A tryptophan projects from a loop of the target, an ABC transporter domain-containing protein, with a phenylalanine close by on either side. The binder is a nanobody modelled against this aromatic stretch and its surroundings.

Target sequence: MIKISDLTVKYKNEKAIDSLSLSIEKGKTYAIIGKSGCGKTTLLYTIAGLISNYEGKLEIEGETSLILQNLGLFNWFTVYKNIELGLNKYKFTKKQKEKLVNDVLKELDLLSFKNKYPKELSGGQKQRVAIARTIISNPETLLLDEATSALDSINKEKIQDLLLDIKDKRNNTMILVTHSIEEAVFLGEYIVVMKDGKIHSIINNRYFGDKDIRKKQEYIEICNEVRGKLYD

Starting nanobody: EVQLVESGGGLVQPGRSLTLSCAASGSILQVYQTGWYRQAPGKQRELVAAIALWGIMYADSVKGRFTISRDNAKNSIYLQMNSLRPEDTALYYCARQADYEPDELYWGQGTQVTVSS

In silico complex, binder last:
Amino acid sequence: MIKISDLTVKYKNEKAIDSLSLSIEKGKTYAIIGKSGCGKTTLLYTIAGLISNYEGKLEIEGETSLILQNLGLFNWFTVYKNIELGLNKYKFTKKQKEKLVNDVLKELDLLSFKNKYPKELSGGQKQRVAIARTIISNPETLLLDEATSALDSINKEKIQDLLLDIKDKRNNTMILVTHSIEEAVFLGEYIVVMKDGKIHSIINNRYFGDKDIRKKQEYIEICNEVRGKLYD
Amino acid sequence: EVQLVESGGGLVQPGRSLTLSCAASGSILQVYQTGWYRQAPGKQRELVAAIALWGIMYADSVKGRFTISRDNAKNSIYLQMNSLRPEDTALYYCARQADYEPDELYWGQGTQVTVSS
């Protein structure tokens, strides 16, 4: 459960977030979409604890973990070591870390790459490493900052499918920021449209979880509804 | 567009200290891998220290002598260089990881550190 009450975030003389209220239900996926400069990234980073200079109230149950748009992989660390960094803020023994890293490597089909470096990986494999680092601590909430934007359409869809599978297995709460209508409709159970630092509307996506939705007429209908809200 | 401006370089005697600073505009450094690199004459540019959300990393040659830090309010990173040696003489660059290409960096213009008697 995440409860946001009258949140205001300022940069110099401008409100990036302007008296925003939003409740995030445990185990649900919220896709935040809006034009560049609408405040969606600021909102995500405030929830992540990276922005602390704000007005209003922010109540967060459990730990959050963030997947960055740039992935944040250390090129001089192996896949194994990059993933292990996800445990740094916790007190685990060396043996516990080894088990957790190997388990997540298996879960994401990275075991054969554990001693490789990021430059030896495909874009999709780099993404899986960043996801592994994020989920290894089993956070209650996953925060995704345009995490698939650098991928081609085929690899983007594969990662989106993976994210749904992780959600189903771990029942995480997910909050993702995207500029892609198609991604918001595919991944979002609730689609939050933001404008000028405020929530414009929230769309309840009744087709959430359908991995075949991209082939259906209902997909076009929802995408058009979202598009209408973005540009009205 | 990201702009990175380094300062604090100079001429110092061996064993002395310097603090380098790097201020950024155009983007928040906190969510990116950022760091200090150096290039001595005739050598390739090498990592000195990096800081990211998940940790801090130092080159073996500077461990125990150099400290990287970040001030999120000033959107700046710093390199405290203690016990300087002639081998530390180099042009020092601040760098931030690019948005989509993990091997790509945005660079500052550099600040010269010269360690000499």

Structures and outcomes are computed, not measured: each swap's effect is inferred from how a prediction rates the interface. Every round alters the template, meaning the best design so far. Numbering is sequential along each chain and follows no antibody scheme.

Q: The binder's Trp54, in CDR2, lies against the target's Leu68, Gly72, Leu85 and Arg133, and its backbone hydrogen-bonds to Asn88. What does W54Y do?

A: It scores about level with the template, so Trp54 stays. Tyrosine keeps the contacts with Leu85, Arg133 and Asn88, and trades those with Leu68 and Gly72 for a hydrogen bond to the target's Leu66 backbone. The binder's Gln30 also gains a bond to the target's Leu50 backbone. A different large aromatic ring apparently serves here.

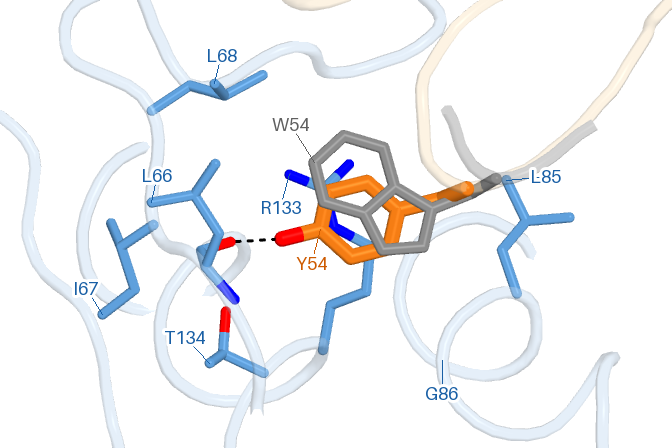
W54Y near Leu66, Leu68, Leu85 and Arg133, with the old side chain gray, the new one orange and target residues blue. These views use one predicted model apiece and draw its polar contacts as dashes; only those that persist from model to model count as bonds in the text.

Q: In CDR3, Asp103 hydrogen-bonds to the target's Asn75. How does D103L fare?

A: It outperforms the template in silico and is carried forward. Leu103 bonds to Asn75 through its backbone and rests against the target's Asn75, Pro118, Lys119 and Lys126. The target's Trp76 meanwhile gains the binder's Tyr37 as a neighbour and loses Ala50. Leucine probably suits the nonpolar surface offered by the proline ring and the lysines' long carbon chains.

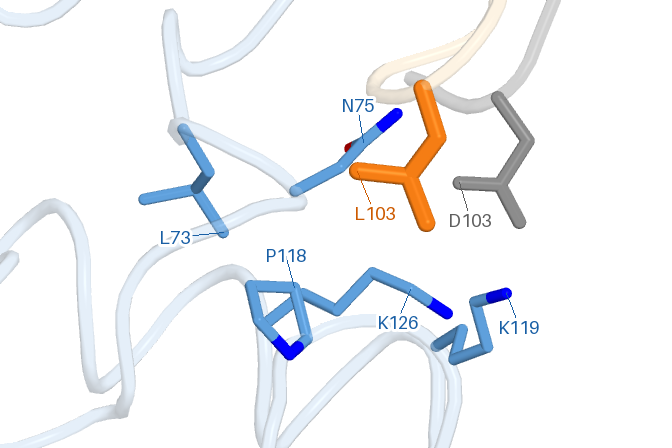
D103L with the target's Asn75, Pro118, Lys119 and Lys126.

Q: Gln33, in CDR1, leans on the target's Phe74. What happens with Q33F?

A: The variant scores far below the template and is dropped. Phe33 meets the target's Trp76 instead of Phe74. Although the surroundings are aromatic, a rigid ring may be too bulky to sit where glutamine does.

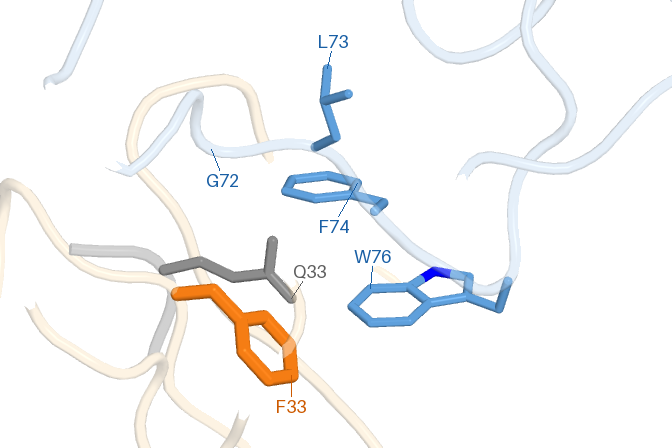
Q33F beside the target's Phe74 and Trp76.

Q: Ile28, also in CDR1, only grazes the target's Tyr11 and Ile51. What comes of I28Y?

A: The swap is expected to hurt, and isoleucine stays. Tyr28 makes fuller contact with the target's Tyr11, Tyr45 and Ile51, but the binder's Ala98 loses its backbone hydrogen bond to the target's Asn70. Extra bulk at this edge may shift the nanobody at the expense of CDR3.

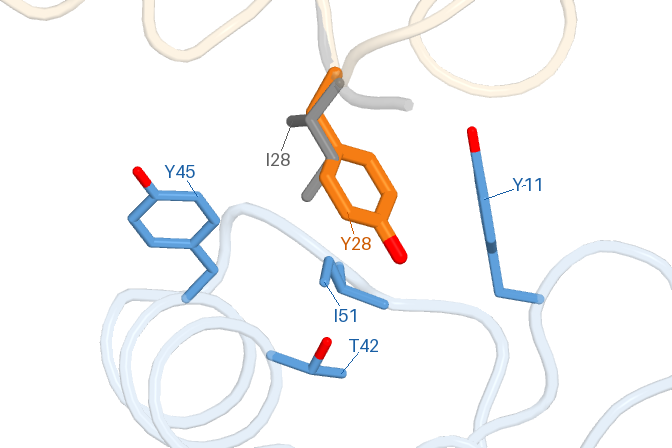
I28Y among the target's Tyr11, Tyr45 and Ile51.

Q: Ala52 of CDR2 touches the target's Phe74. Does A52S matter?

A: It makes little difference in silico, and the template is unchanged. Serine still touches Phe74, though the binder's Leu103 loses its backbone bond to the target's Asn75. Either small side chain seems to fit against the ring.

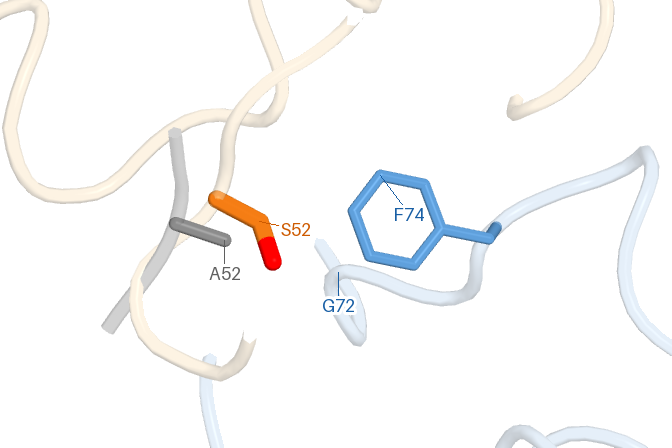
A52S next to the target's Gly72 and Phe74.

Q: Met57, in CDR2, lies along the target's Phe74 and Phe77. What about M57T?

A: The two designs score about the same, so methionine remains. The shorter threonine keeps only the Phe77 contact, which suggests that reaching Phe74 from this position is dispensable.

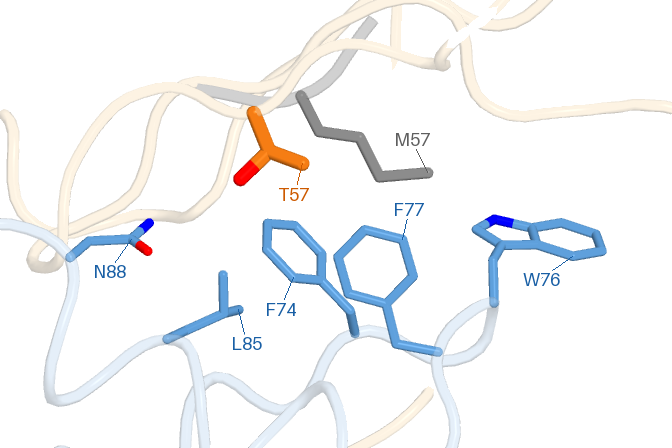
M57T with the target's Phe74, Trp76 and Phe77.

Q: In the current template, Trp54 sits among the target's Leu68, Gly72, Phe74, Leu85 and Arg133, with its backbone bonded to Asn88. How does W54D compare?

A: It underperforms by a wide margin in silico and is set aside. Asp54 forms a salt bridge with Arg133 but gives up the other contacts. CDR3 loosens too, as Ala98 and Tyr100 let go of the target's Asn70 and Gln69, respectively. A charge pair apparently cannot replace a broad ring over this largely nonpolar patch.

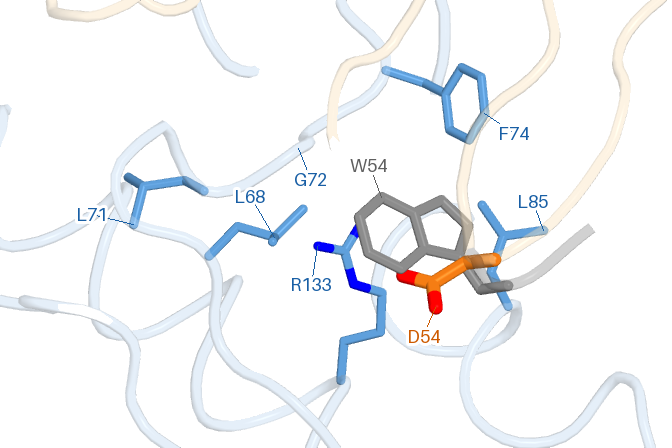
W54D amid the target's Leu68, Phe74, Leu85 and Arg133.

Q: Pro102, in CDR3, rests on the target's Leu71. What is the effect of P102Y?

A: This round scores below the template, which keeps its proline. Tyr102 finds no consistent partner. The binder's Ala98 and Leu103 lose their backbone bonds to the target's Asn70 and Asn75, and Leu103 leaves the target's Pro118. Proline's restricted backbone probably helps hold the loop in shape.

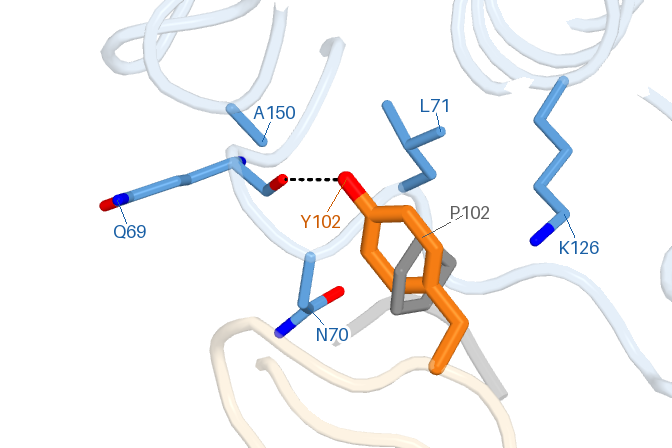
P102Y near the target's Gln69, Asn70 and Leu71.

Q: The binder's Leu103 contacts the target's Asn75, Pro118, Lys119 and Lys126, and has a backbone bond to Asn75. What does L103Y bring?

A: Tyrosine underperforms leucine in silico and is not adopted. It touches Asn75 and both lysines and hydrogen-bonds to the backbones of Pro118 and Lys119, but loses the Asn75 bond and the close fit against Pro118. A compact aliphatic side chain seems to be worth more here than the new polar links.

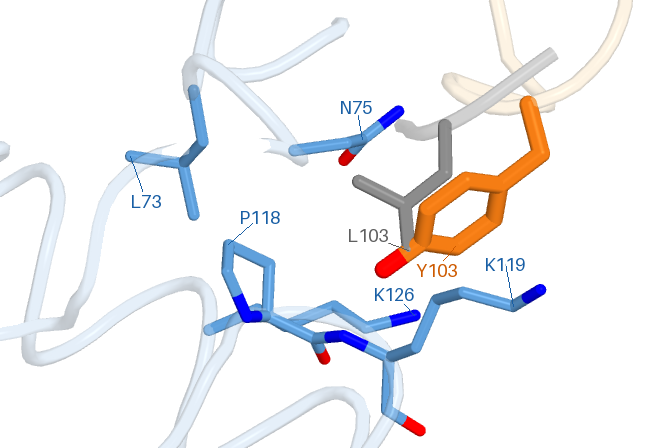
L103Y alongside the target's Asn75, Pro118, Lys119 and Lys126.

Q: What follows from W54T, which replaces the CDR2 ring lying between the target's Leu68, Gly72, Phe74, Leu85 and Arg133?

A: It is expected to hurt badly, and Trp54 is retained. The prediction cannot place this variant reliably, so no new contacts can be described. Taken with the tyrosine and aspartate variants, the result suggests that this position needs a large aromatic side chain.

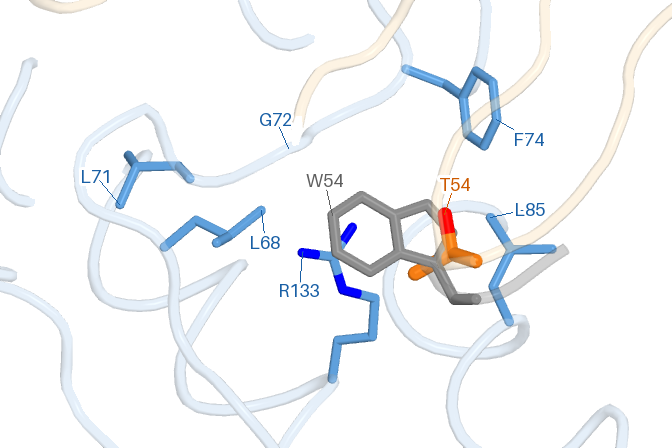
W54T with the target's Leu68, Gly72, Phe74, Leu85 and Arg133.

Q: The binder's Gln33 still lies against the target's Phe74. How does Q33V turn out?

A: It scores above the template and takes its place. Val33 contacts the target's Gly72 as well as Phe74. The binder's Val31 gains a backbone bond to the target's Asn70, its Ala50 meets the target's Trp76, and its Gln97 bonds to the target's Leu73 backbone, while the backbone bonds from its Ala98 and Leu103 disappear. Given the phenylalanine result, a small hydrophobic side chain probably lets the target loop settle closer.

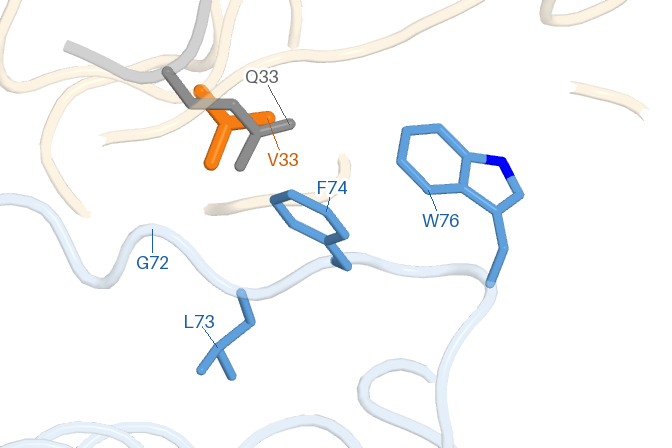
Q33V by the target's Gly72, Leu73, Phe74 and Trp76.

Q: Gln97, in CDR3, now hydrogen-bonds to the target's Leu73 backbone. What if Q97N shortens it by one carbon?

A: The swap is expected to help and joins the template. Asn97 switches to the target's Asn70, lying against it and bonding to both its backbone and its side chain. The binder's Pro102 also reaches Asn70. The shorter amide appears better placed to pair with this part of the loop.

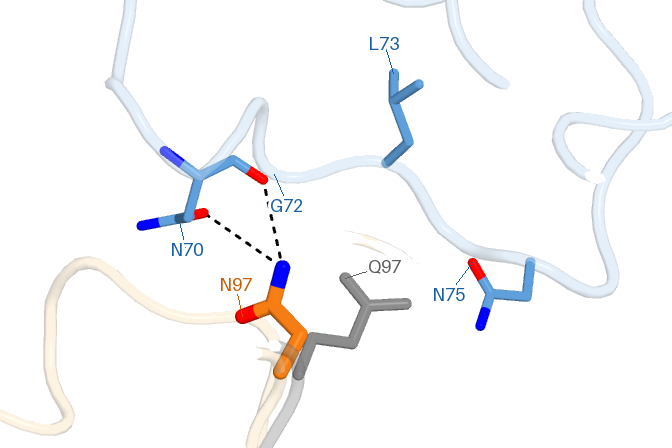
Q97N near the target's Asn70, Gly72 and Leu73.

Q: Gly55, in CDR2, makes only glancing contact with the target's Phe74 and Asn88. Where does G55K rank?

A: It scores below the template, so glycine stays. Lys55 stretches across the target's Phe74, Phe77 and Leu85, while the binder's Tyr37 parts from the target's Trp76. The cost may come from putting a charge among hydrophobic groups, or from losing glycine's backbone freedom.

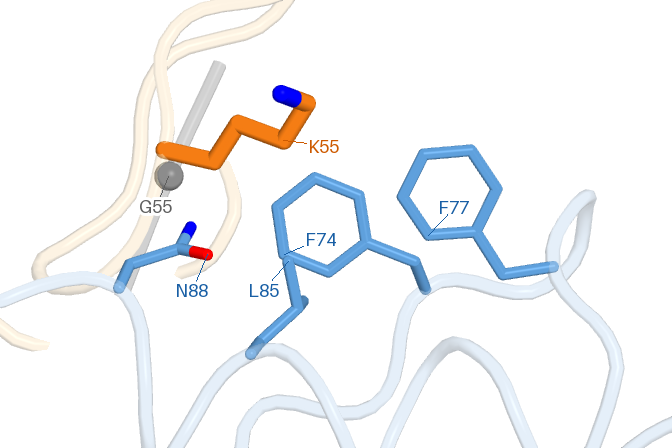
G55K among the target's Phe74, Phe77, Leu85 and Asn88.

Q: With Val33 and Asn97 in the template, Leu103 touches the target's Asn75, Pro118, Lys119 and Lys126. How does L103Y behave in this setting?

A: It again underperforms in silico, and leucine is kept. Tyr103 retains contact with Asn75 and the lysines but not Pro118, and the backbone bond to Asn75 passes to the binder's Pro102. Both Asn97 and Pro102 stop resting on the target's Asn70, and Asn97 loses its bond to that residue's backbone. The larger ring likely nudges CDR3 out of position.

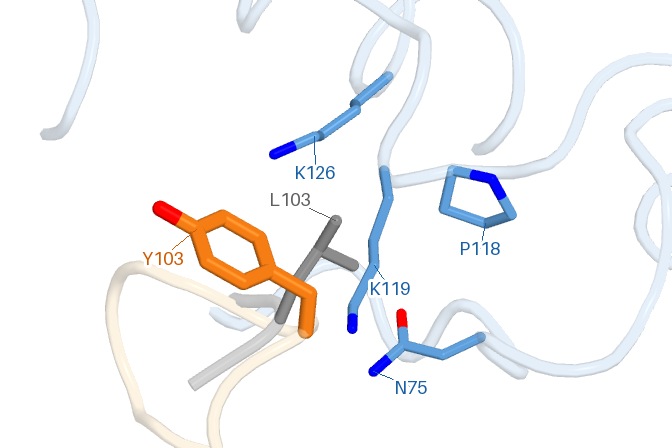
L103Y with the target's Asn75, Pro118, Lys119 and Lys126.

Q: Which design comes out best overall?

A: The one carrying Q33V/Q97N/D103L, which scores far above the start and has a confidently predicted interface.

Its sequence: EVQLVESGGGLVQPGRSLTLSCAASGSILQVYVTGWYRQAPGKQRELVAAIALWGIMYADSVKGRFTISRDNAKNSIYLQMNSLRPEDTALYYCARNADYEPLELYWGQGTQVTVSS

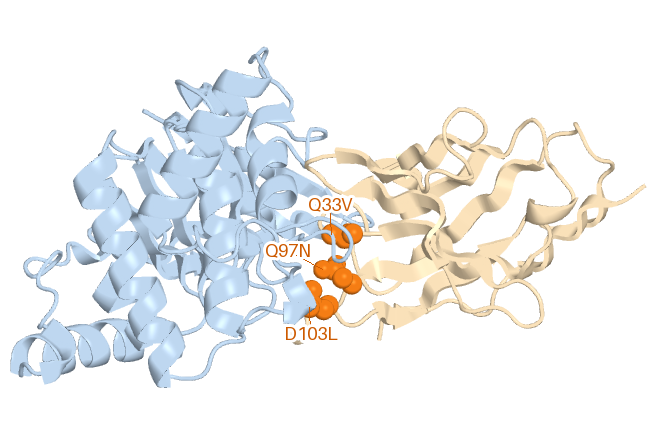
The whole complex, with the target pale blue, the binder pale orange and the Q33V/Q97N/D103L side chains as orange spheres.

Q: What does this target want from a binder?

A: The predictions favor a large aromatic at binder position 54, tryptophan or tyrosine, against the target's Leu85 and Arg133. They also favor a small hydrophobic valine at 33 facing the target's Gly72, Phe74 and Trp76, a short amide at 97 paired with its Asn70, and leucine at 103 among its Asn75, Pro118, Lys119 and Lys126. The binder's Pro102 and Gly55 are best retained, while serine at 52 and threonine at 57 are tolerated.

They disfavor small polar residues at 54, lysine at 55, and the aromatic rings tried at 28, 33, 102 and 103. Added bulk can bring new contacts and still weaken predicted binding, often alongside a looser hold on the target loop from Gln69 to Phe77.